Sequence changes in a nanobody modelled against a TusA-related sulfurtransferase

The target is a TusA-related sulfurtransferase, and the binder is a nanobody. Both chains are numbered sequentially from their first residue.

Target sequence: MSPESPEPTEPPDQPEPPVVDARGLRCPLPVIRLAQAAKDLPAGALVEVWATDPAARADVPAWCRMRGHELVATTELDQGTDGAHTAYRVRLGG

Starting nanobody: EVQLVESGGGLVQAGGSLRLSCAASGSTFSKSPAGWYRQAPGKQRVVVASIFDDGFAMYSNSVKGRFTISRDNAKNTVYLQMNSLKPEDTAVYYCWLYDPNQNYYWGQGTQVTVSS

Predicted starting complex, target first:
């Protein structure tokens, strides 16, 4: 993260998607946890999964395509030598 | 307590087929994703196939087009149909299940040996 992080722009009940923390989990668990969280959310909702297993880089987009969801952002979050994790933000389809 | 029992492993010639079964007990199987790992000699366990509670399946690149995962929720069973087997598919295959409470279970494994 740059030291100039954006300020919060909206209250928690508006913009912040629920986060599925799957860091340290190996494939297929990041996508499984993402899919479980998605079941309780309506079409159009945002959800974000955090993963460290590089297989998620292929698995999350594949899951989105097969389910009709949209991968709206992929953010690499740097934590030292290897980079810490990737955040995948998904908008659920109908 | 959840128990997973794999079956269907064995010795088969290259190009042949096997069908693995994994019977689950004592769980909310119909709400639980399941799948298969394999571990070849001297290597780490790697994912082979995963199937969500609603039947959506994902596969590793090494088995796509050759293996099919399926489930029968009435029988609490997950299957792996393995076609066009290759010697590199030789491994112990482990069934796994991830229940809605985020508990992760593995079976004892079943040996698959593919001879050339």
């Amino acid at each position: 993260m740059s030291p100039e992080s954006p300020e919060p722009t909206e209250p928690p009940d508006q913009p912040e998607p629920p986060v599925v923390d799957a860091r340290g989990l190996r494939c297929p668990l990041p996508v499984i946890r993402l899919a479980q969280a998605a079941k309780d959310l309506p079409a159009g909702a945002l959800v974000e999964v955090w993963a460290t297993d590089p297989a998620a880089r292929a698995d999350v987009p594949a899951w989105c395509r097969m389910r009709g969801h949209e991968l709206v952002a992929t953010t690499e979050l740097d934590q030292g030598t290897d980079g810490a994790h990737t955040a995948y933000r998904v908008r659920l389809g109908g | 307590e959840v128990q997973l029992v794999e079956s269907g492993g064995g010795l088969v010639q290259a190009g042949g087929s096997l069908r693995l079964s994994c019977a689950a007990s004592g769980s909310t199987f119909s709400k639980s994703p399941a799948g298969w790992y394999r571990q070849a000699p001297g290597k780490q366990r790697v994912v082979v196939a995963s199937i969500f509670d609603d039947g959506f399946a994902m596969y590793s690149n090494s088995v796509k087009g050759r293996f099919t995962i399926s489930r029968d929720n009435a029988k609490n069973t997950v299957y792996l149909q393995m076609n066009s087997l290759k010697p590199e598919d030789t491994a112990v295959y482990y069934c796994w299940l991830y229940d809605p409470n985020q508990n992760y279970y593995w079976g004892q494994g079943t040996q698959v040996t593919v001879s050339s």

The structures and binding outcomes described here all come from structure prediction; none of them was measured in a laboratory.

1. Round 1 made the swap F52V in CDR2 of the nanobody, and the variant underperformed its parent in silico, so the starting design was kept. In the parent, the aromatic ring of Phe52 packed against the target's Ile32, Ala35 and Trp63. Valine is hydrophobic too, but smaller and without a ring, so it probably cannot cover the same surface. The model of the variant was too uncertain to show what replaced those contacts.

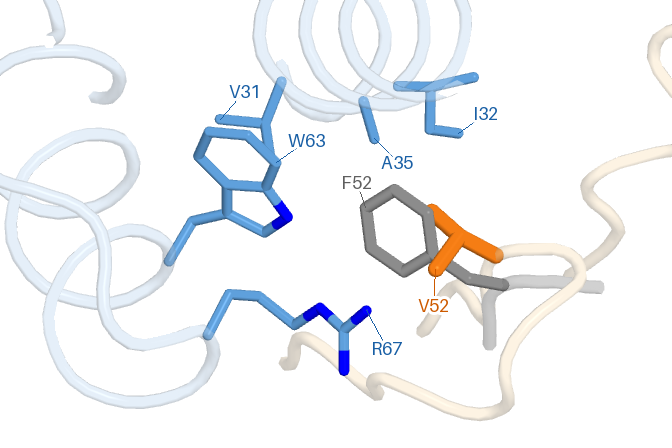
Close-up of F52V, with the old side chain in gray, the new one in orange and the target's Val31, Ile32, Ala35, Trp63 and Arg67 in blue. In every panel, a dashed line is a polar contact in that particular model; the discussion ignores those that don't recur across predictions.

2. Round 2 paired two CDR2 swaps, F52I/F56Y. Together they were predicted to impair binding, and the parent stayed in place. Phe52 had been covering the target's Ile32, Ala35 and Trp63, while Phe56 lay against its Trp63, Met66 and Arg67. No reliable placement emerged for either new residue. Isoleucine, like valine before it, lacks a ring, which may be part of the trouble, but the pair cannot show what the tyrosine contributed.

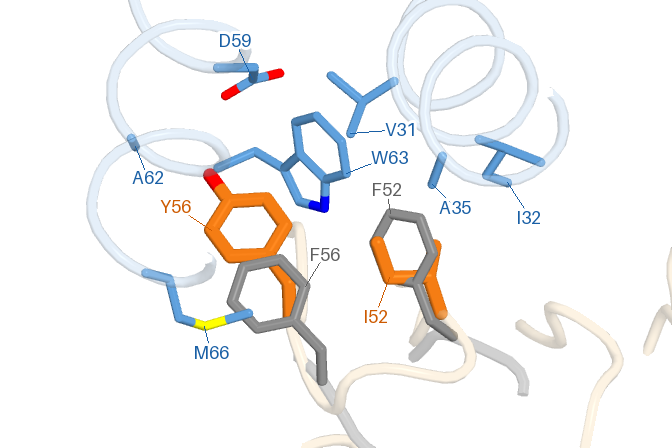
Close-up of F52I/F56Y beside the target's Val31, Ile32, Ala35, Asp59, Ala62, Trp63 and Met66.

3. In round 3 the swap was D54W, again in CDR2. It was computed to be unfavorable, and the parent was retained. Asp54 had formed a salt bridge with the target's Arg67. Tryptophan is large and carries no charge, so it cannot replace that ionic pairing, and this loss is the likeliest reason for the result. The variant's own contacts could not be modelled with confidence.

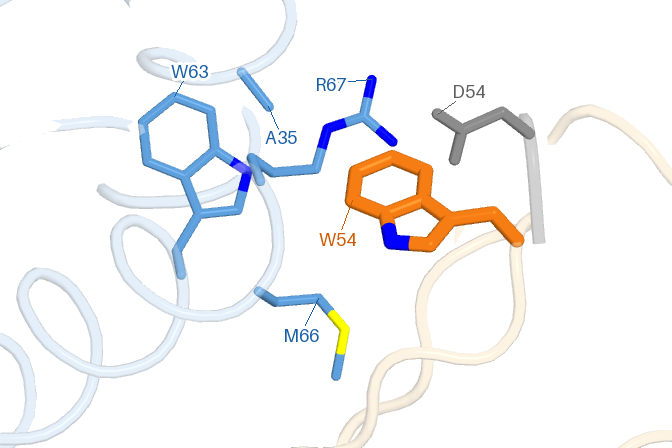
Close-up of D54W beside the target's Ala35, Trp63, Met66 and Arg67.

4. Round 4 turned to CDR3 with Y104D. This swap outperformed the parent by a wide margin in silico and was carried forward. Tyr104 had packed on the target's Leu29, whereas Asp104 made no lasting contact with the target. Elsewhere, Phe56 gained Ala62 and Met58 gained Pro28, but Val47 lost Pro28, Trp96 lost Ile32, and the salt bridge from Asp53 to Lys39 disappeared. That balance does not explain so large a predicted gain, and its cause remains open.

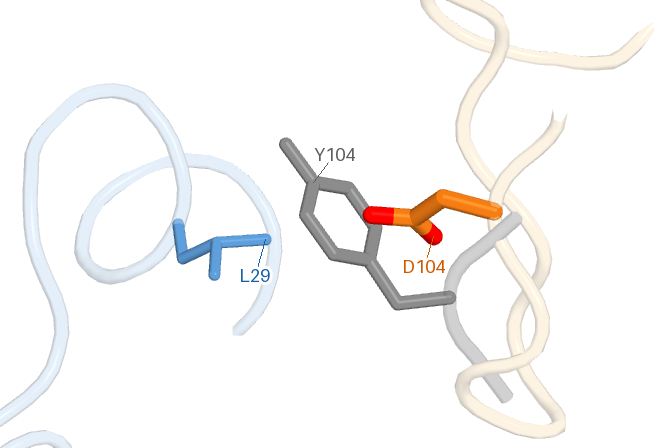
Close-up of Y104D beside the target's Leu29.

5. Round 5 joined M58L in CDR2 to Q102Y in CDR3. The double variant was predicted to bind less well than the new parent, which therefore stayed. Leu58 kept the target's Val31 and Asp59 but lost Pro28, and Phe52 let go of Ala35. In return, Tyr102 packed on Arg33, which Gln102 had only grazed, Trp96 regained Ile32, and the backbone of Arg45 hydrogen-bonded to Arg26. The lost hydrophobic contacts may have cost more than these additions brought, though the two swaps cannot be separated.

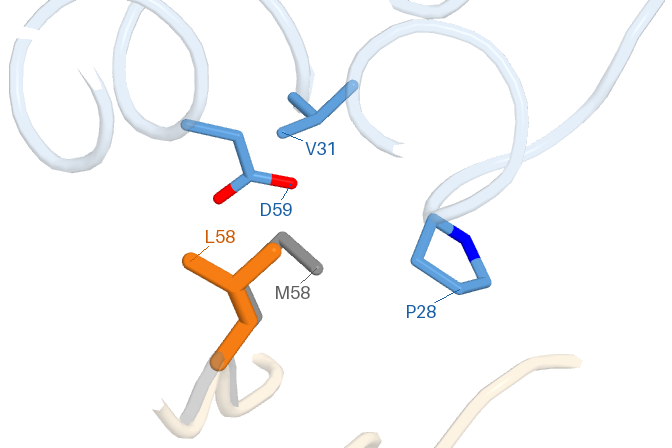
Close-up of M58L beside the target's Pro28, Val31 and Asp59.

6. Round 6 combined S50Y in CDR2 with Y98D in CDR3, and the result was computed to be unfavorable; the parent was unchanged. On paper the new contacts look attractive. Tyr50 kept the target's Pro28, added Ile32 and hydrogen-bonded to Asp59, while Asp98 formed a salt bridge with Arg33 and a hydrogen bond to Gln36. But Tyr98 had packed on Leu29, Ile32 and Gln36, and that packing was gone. The binder also shifted on the target, and Phe56 lost Ala62. Perhaps the polar links could not repay the lost aromatic surface.

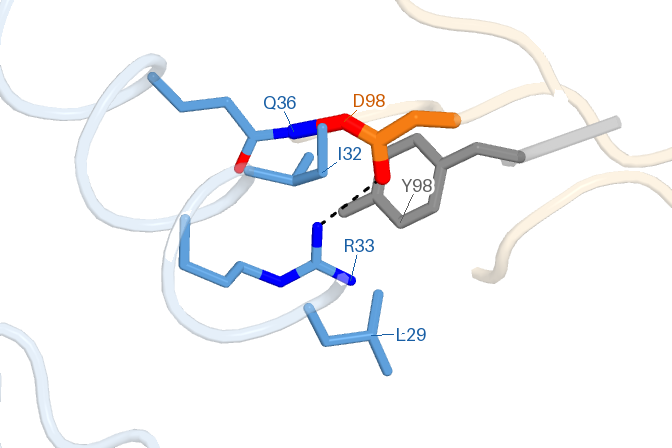
Close-up of Y98D beside the target's Leu29, Ile32, Arg33 and Gln36.

7. Round 7 made a single swap in CDR1, P33A. It was predicted to improve binding greatly and became the new parent. Both the old proline and the new alanine packed on the target's Ile32, so the direct contact survived. The differences appeared around it: Val47 regained Pro28, Asp53 regained its salt bridge with Lys39, and Trp96 reached Leu29. Alanine is smaller and less rigid than proline, which may have let these neighbours settle more closely.

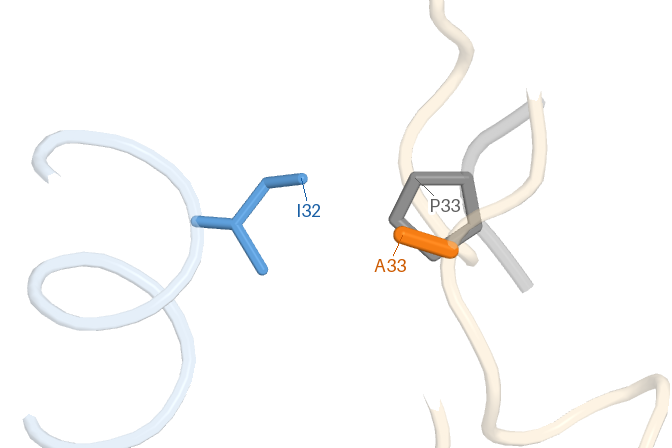
Close-up of P33A beside the target's Ile32.

8. Round 8 tried T28I, also in CDR1. Its predicted binding was on a par with the parent's, and the parent was kept. Neither the threonine nor the isoleucine held any steady contact with the target. A polar side chain was exchanged for a greasy one, but at a place that the model puts away from the interface, so little effect is unsurprising.

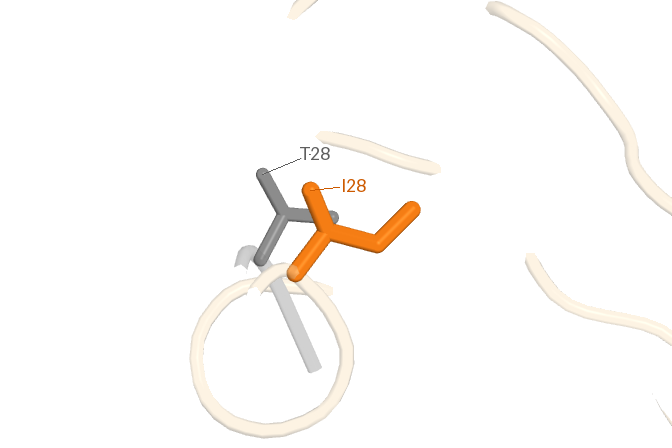
Close-up of T28I, where no target residue lies close enough to be drawn.

9. Round 9 brought together A34L in CDR1 and F56Y in CDR2. The pair outperformed the parent in silico, and both swaps were carried forward. Residue 34 made no steady contact with the target before or after. Tyr56 kept the packing of Phe56 on Trp63 and Met66, added Arg67, and used its side chain to hydrogen-bond to the backbone of Trp63; meanwhile Phe52 lost Trp63. The tyrosine's added polar group offers a plausible reason for the gain, but Leu34 may have helped from within the binder, and no variant separates the two.

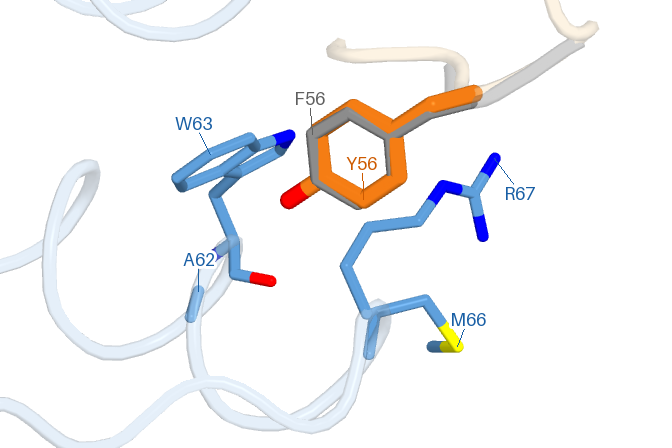
Close-up of F56Y beside the target's Ala62, Trp63, Met66 and Arg67.

10. Round 10 changed two neighbours in CDR2, F52N/D53G. The pair was predicted to impair binding severely, and the parent remained. Phe52 had packed on the target's Val31, Ile32 and Ala35, and Asp53 had held a salt bridge with Lys39; neither replacement kept a steady contact. The binder moved to a different pose, in which Val47 lost Cys27 and Tyr56 lost both its hydrogen bond to Trp63 and its packing on Arg67. Removing an aromatic ring and a negative charge together probably loosened the whole loop's hold, though their shares are unknown.

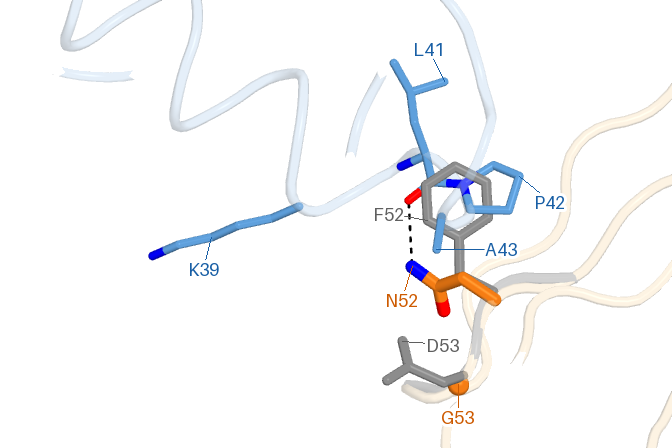
Close-up of F52N/D53G with the old binder laid onto the new pose, beside the target's Lys39, Leu41, Pro42 and Ala43.

11. Round 11 made the CDR2 swap S50P, which underperformed in silico and was not carried forward. Ser50 packed on the target's Pro28, and so did Pro50, so the listed contacts do not account for the decline. One possibility is that proline, which restricts the backbone, strained a loop that already fitted well.

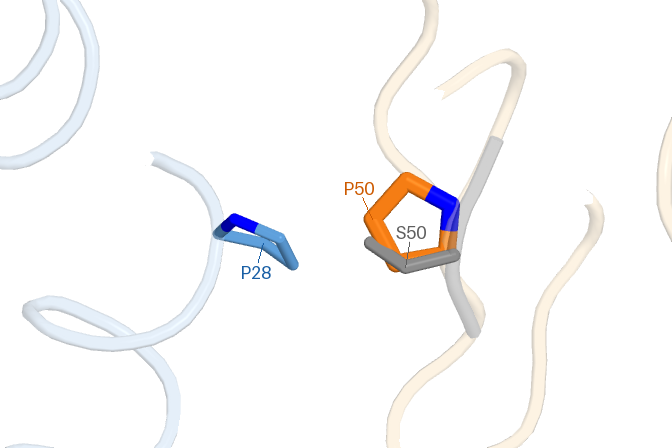
Close-up of S50P beside the target's Pro28.

12. Round 12 replaced a CDR2 glycine in G55Q. The model saw essentially no change in binding, so the parent stayed. Gly55 only brushed the target's Arg67, and the much longer glutamine did no more. The backbone of neighbouring Asp54 gained a hydrogen bond to Arg67, yet this brought no predicted benefit. The added side chain seems to find nothing useful to hold.

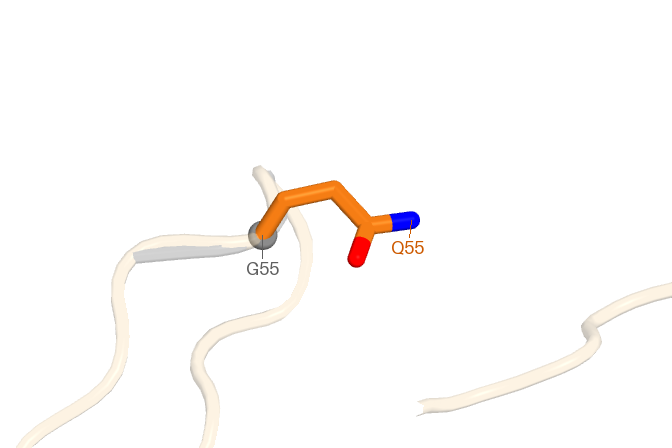
Close-up of G55Q, where no target residue lies close enough to be drawn.

13. Round 13 paired S50D with Y56F, both in CDR2. Predicted binding fell sharply, and the parent was kept. Asp50 still packed on the target's Pro28, as Ser50 had. Phe56 held on to Trp63 and Met66 and gained Ala62, but lost the packing on Arg67 and the side-chain hydrogen bond to the backbone of Trp63. The missing hydroxyl may explain part of the drop; the new charge at position 50 could be just as much to blame.

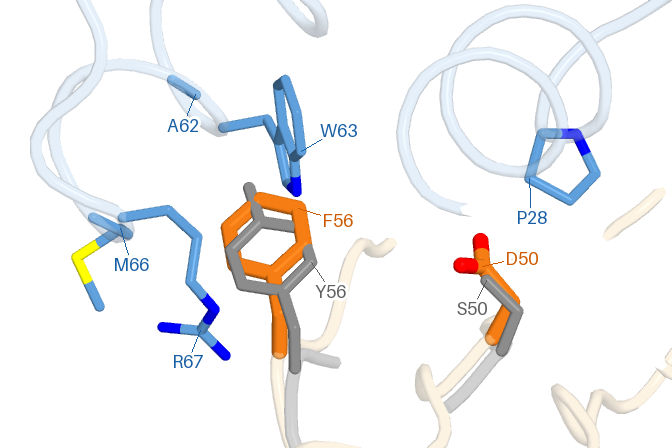
Close-up of S50D/Y56F beside the target's Pro28, Ala62, Trp63, Met66 and Arg67.

14. Round 14 combined D54G and Y56E in CDR2, and was computed to be unfavorable, leaving the parent in place. Gly54 gave up the salt bridge with the target's Arg67, while Glu56 formed one with the same arginine. The charge pairing was thus moved rather than lost. Glu56 still packed on Met66 and Arg67 but no longer touched Trp63. Phe52 picked up Trp63, and Met58 exchanged Pro28 for Met66. A likely cost is the aromatic ring at position 56, which glutamate cannot replace.

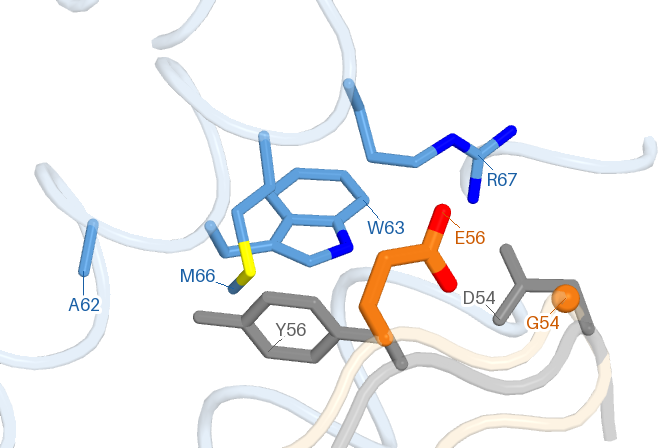
Close-up of D54G/Y56E beside the target's Ala62, Trp63, Met66 and Arg67.

15. Round 15 returned to the CDR2 glycine with G55S. Binding was predicted to be about as good as before, no better, and the parent was retained. Serine, like glycine, made only a glancing contact with the target's Arg67. Its small polar side chain apparently has no partner within reach.

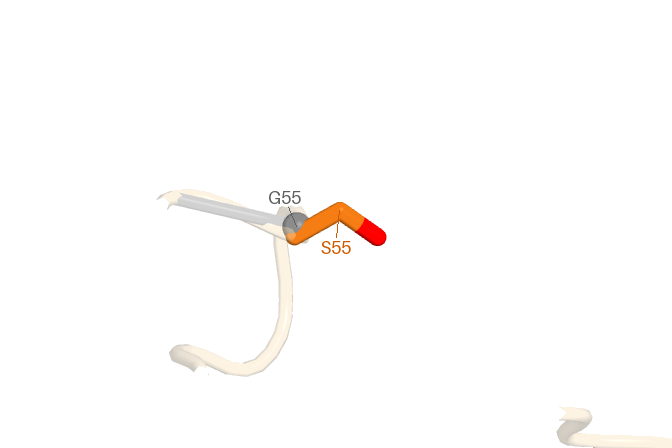
Close-up of G55S, where no target residue lies close enough to be drawn.

16. Round 16 joined S50G to F52L, both in CDR2. The pair was predicted to weaken binding, and the parent was kept. Gly50 had only a marginal contact with the target's Pro28 and Ile32, where Ser50 had packed on Pro28. Leu52 kept Ile32 and Ala35 but lost Val31. Tyr37 and Val47 gained Leu29 and Val46 gained Arg26, while Ala33 lost Ile32, Val47 lost Cys27 and Met58 lost Asp59. Both new side chains are smaller, so thinner coverage is a reasonable explanation.

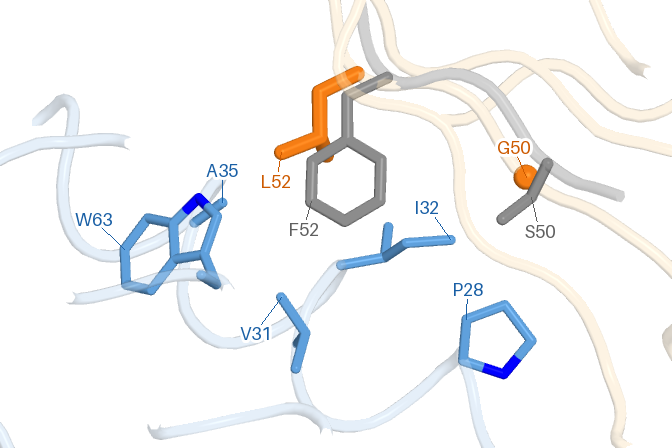
Close-up of S50G/F52L beside the target's Pro28, Val31, Ile32, Ala35 and Trp63.

The best design overall is therefore the parent that emerged from round 9, carrying P33A, A34L, F56Y and Y104D. It is predicted to bind far better than the starting nanobody.

Final nanobody: EVQLVESGGGLVQAGGSLRLSCAASGSTFSKSALGWYRQAPGKQRVVVASIFDDGYAMYSNSVKGRFTISRDNAKNTVYLQMNSLKPEDTAVYYCWLYDPNQNDYWGQGTQVTVSS

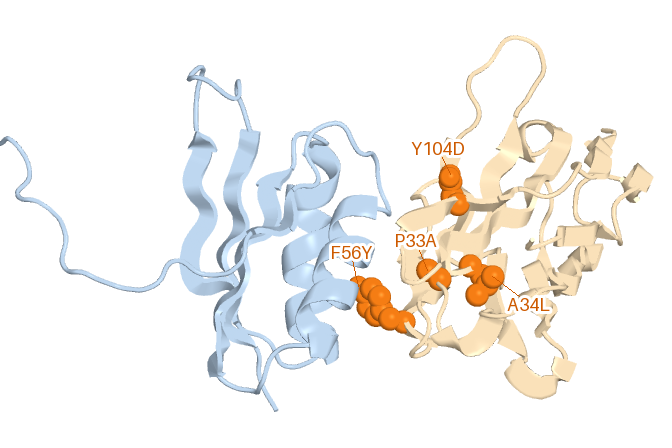
The whole final complex, with the target in pale blue, the nanobody in pale orange and the side chains that differ from the start as orange spheres.

What this target wants from a binder, as far as the predictions show, is an aromatic and hydrophobic surface framed by well-placed charges. In CDR2, they favor phenylalanine at position 52, against the target's Val31, Ile32 and Ala35: valine alone did worse, as did isoleucine, asparagine and leucine in combinations. Position 56 appears to suit tyrosine, which can both pack on Trp63 and hydrogen-bond to its backbone, although every test there came with a second swap. An acid at 54 is favored opposite Arg67, and one at 53 probably helps opposite Lys39, though it was tested only alongside a change at 52. Serine at 50 is best left alone, and methionine at 58 looks worth keeping, with less certainty.

In CDR1, a small alanine at 33 is favored over proline beside Ile32. In CDR3, Trp96 and Tyr98 cover Leu29 and Ile32; Trp96 was never varied, and replacing Tyr98 was tested only together with a change at 50. Aspartate at 104 is strongly favored over tyrosine, for reasons the contacts do not reveal. Positions 28 and 55 offer little to gain. The predictions advise against shrinking the ring at 52, removing the acid at 54, or trading aromatic packing for new polar links.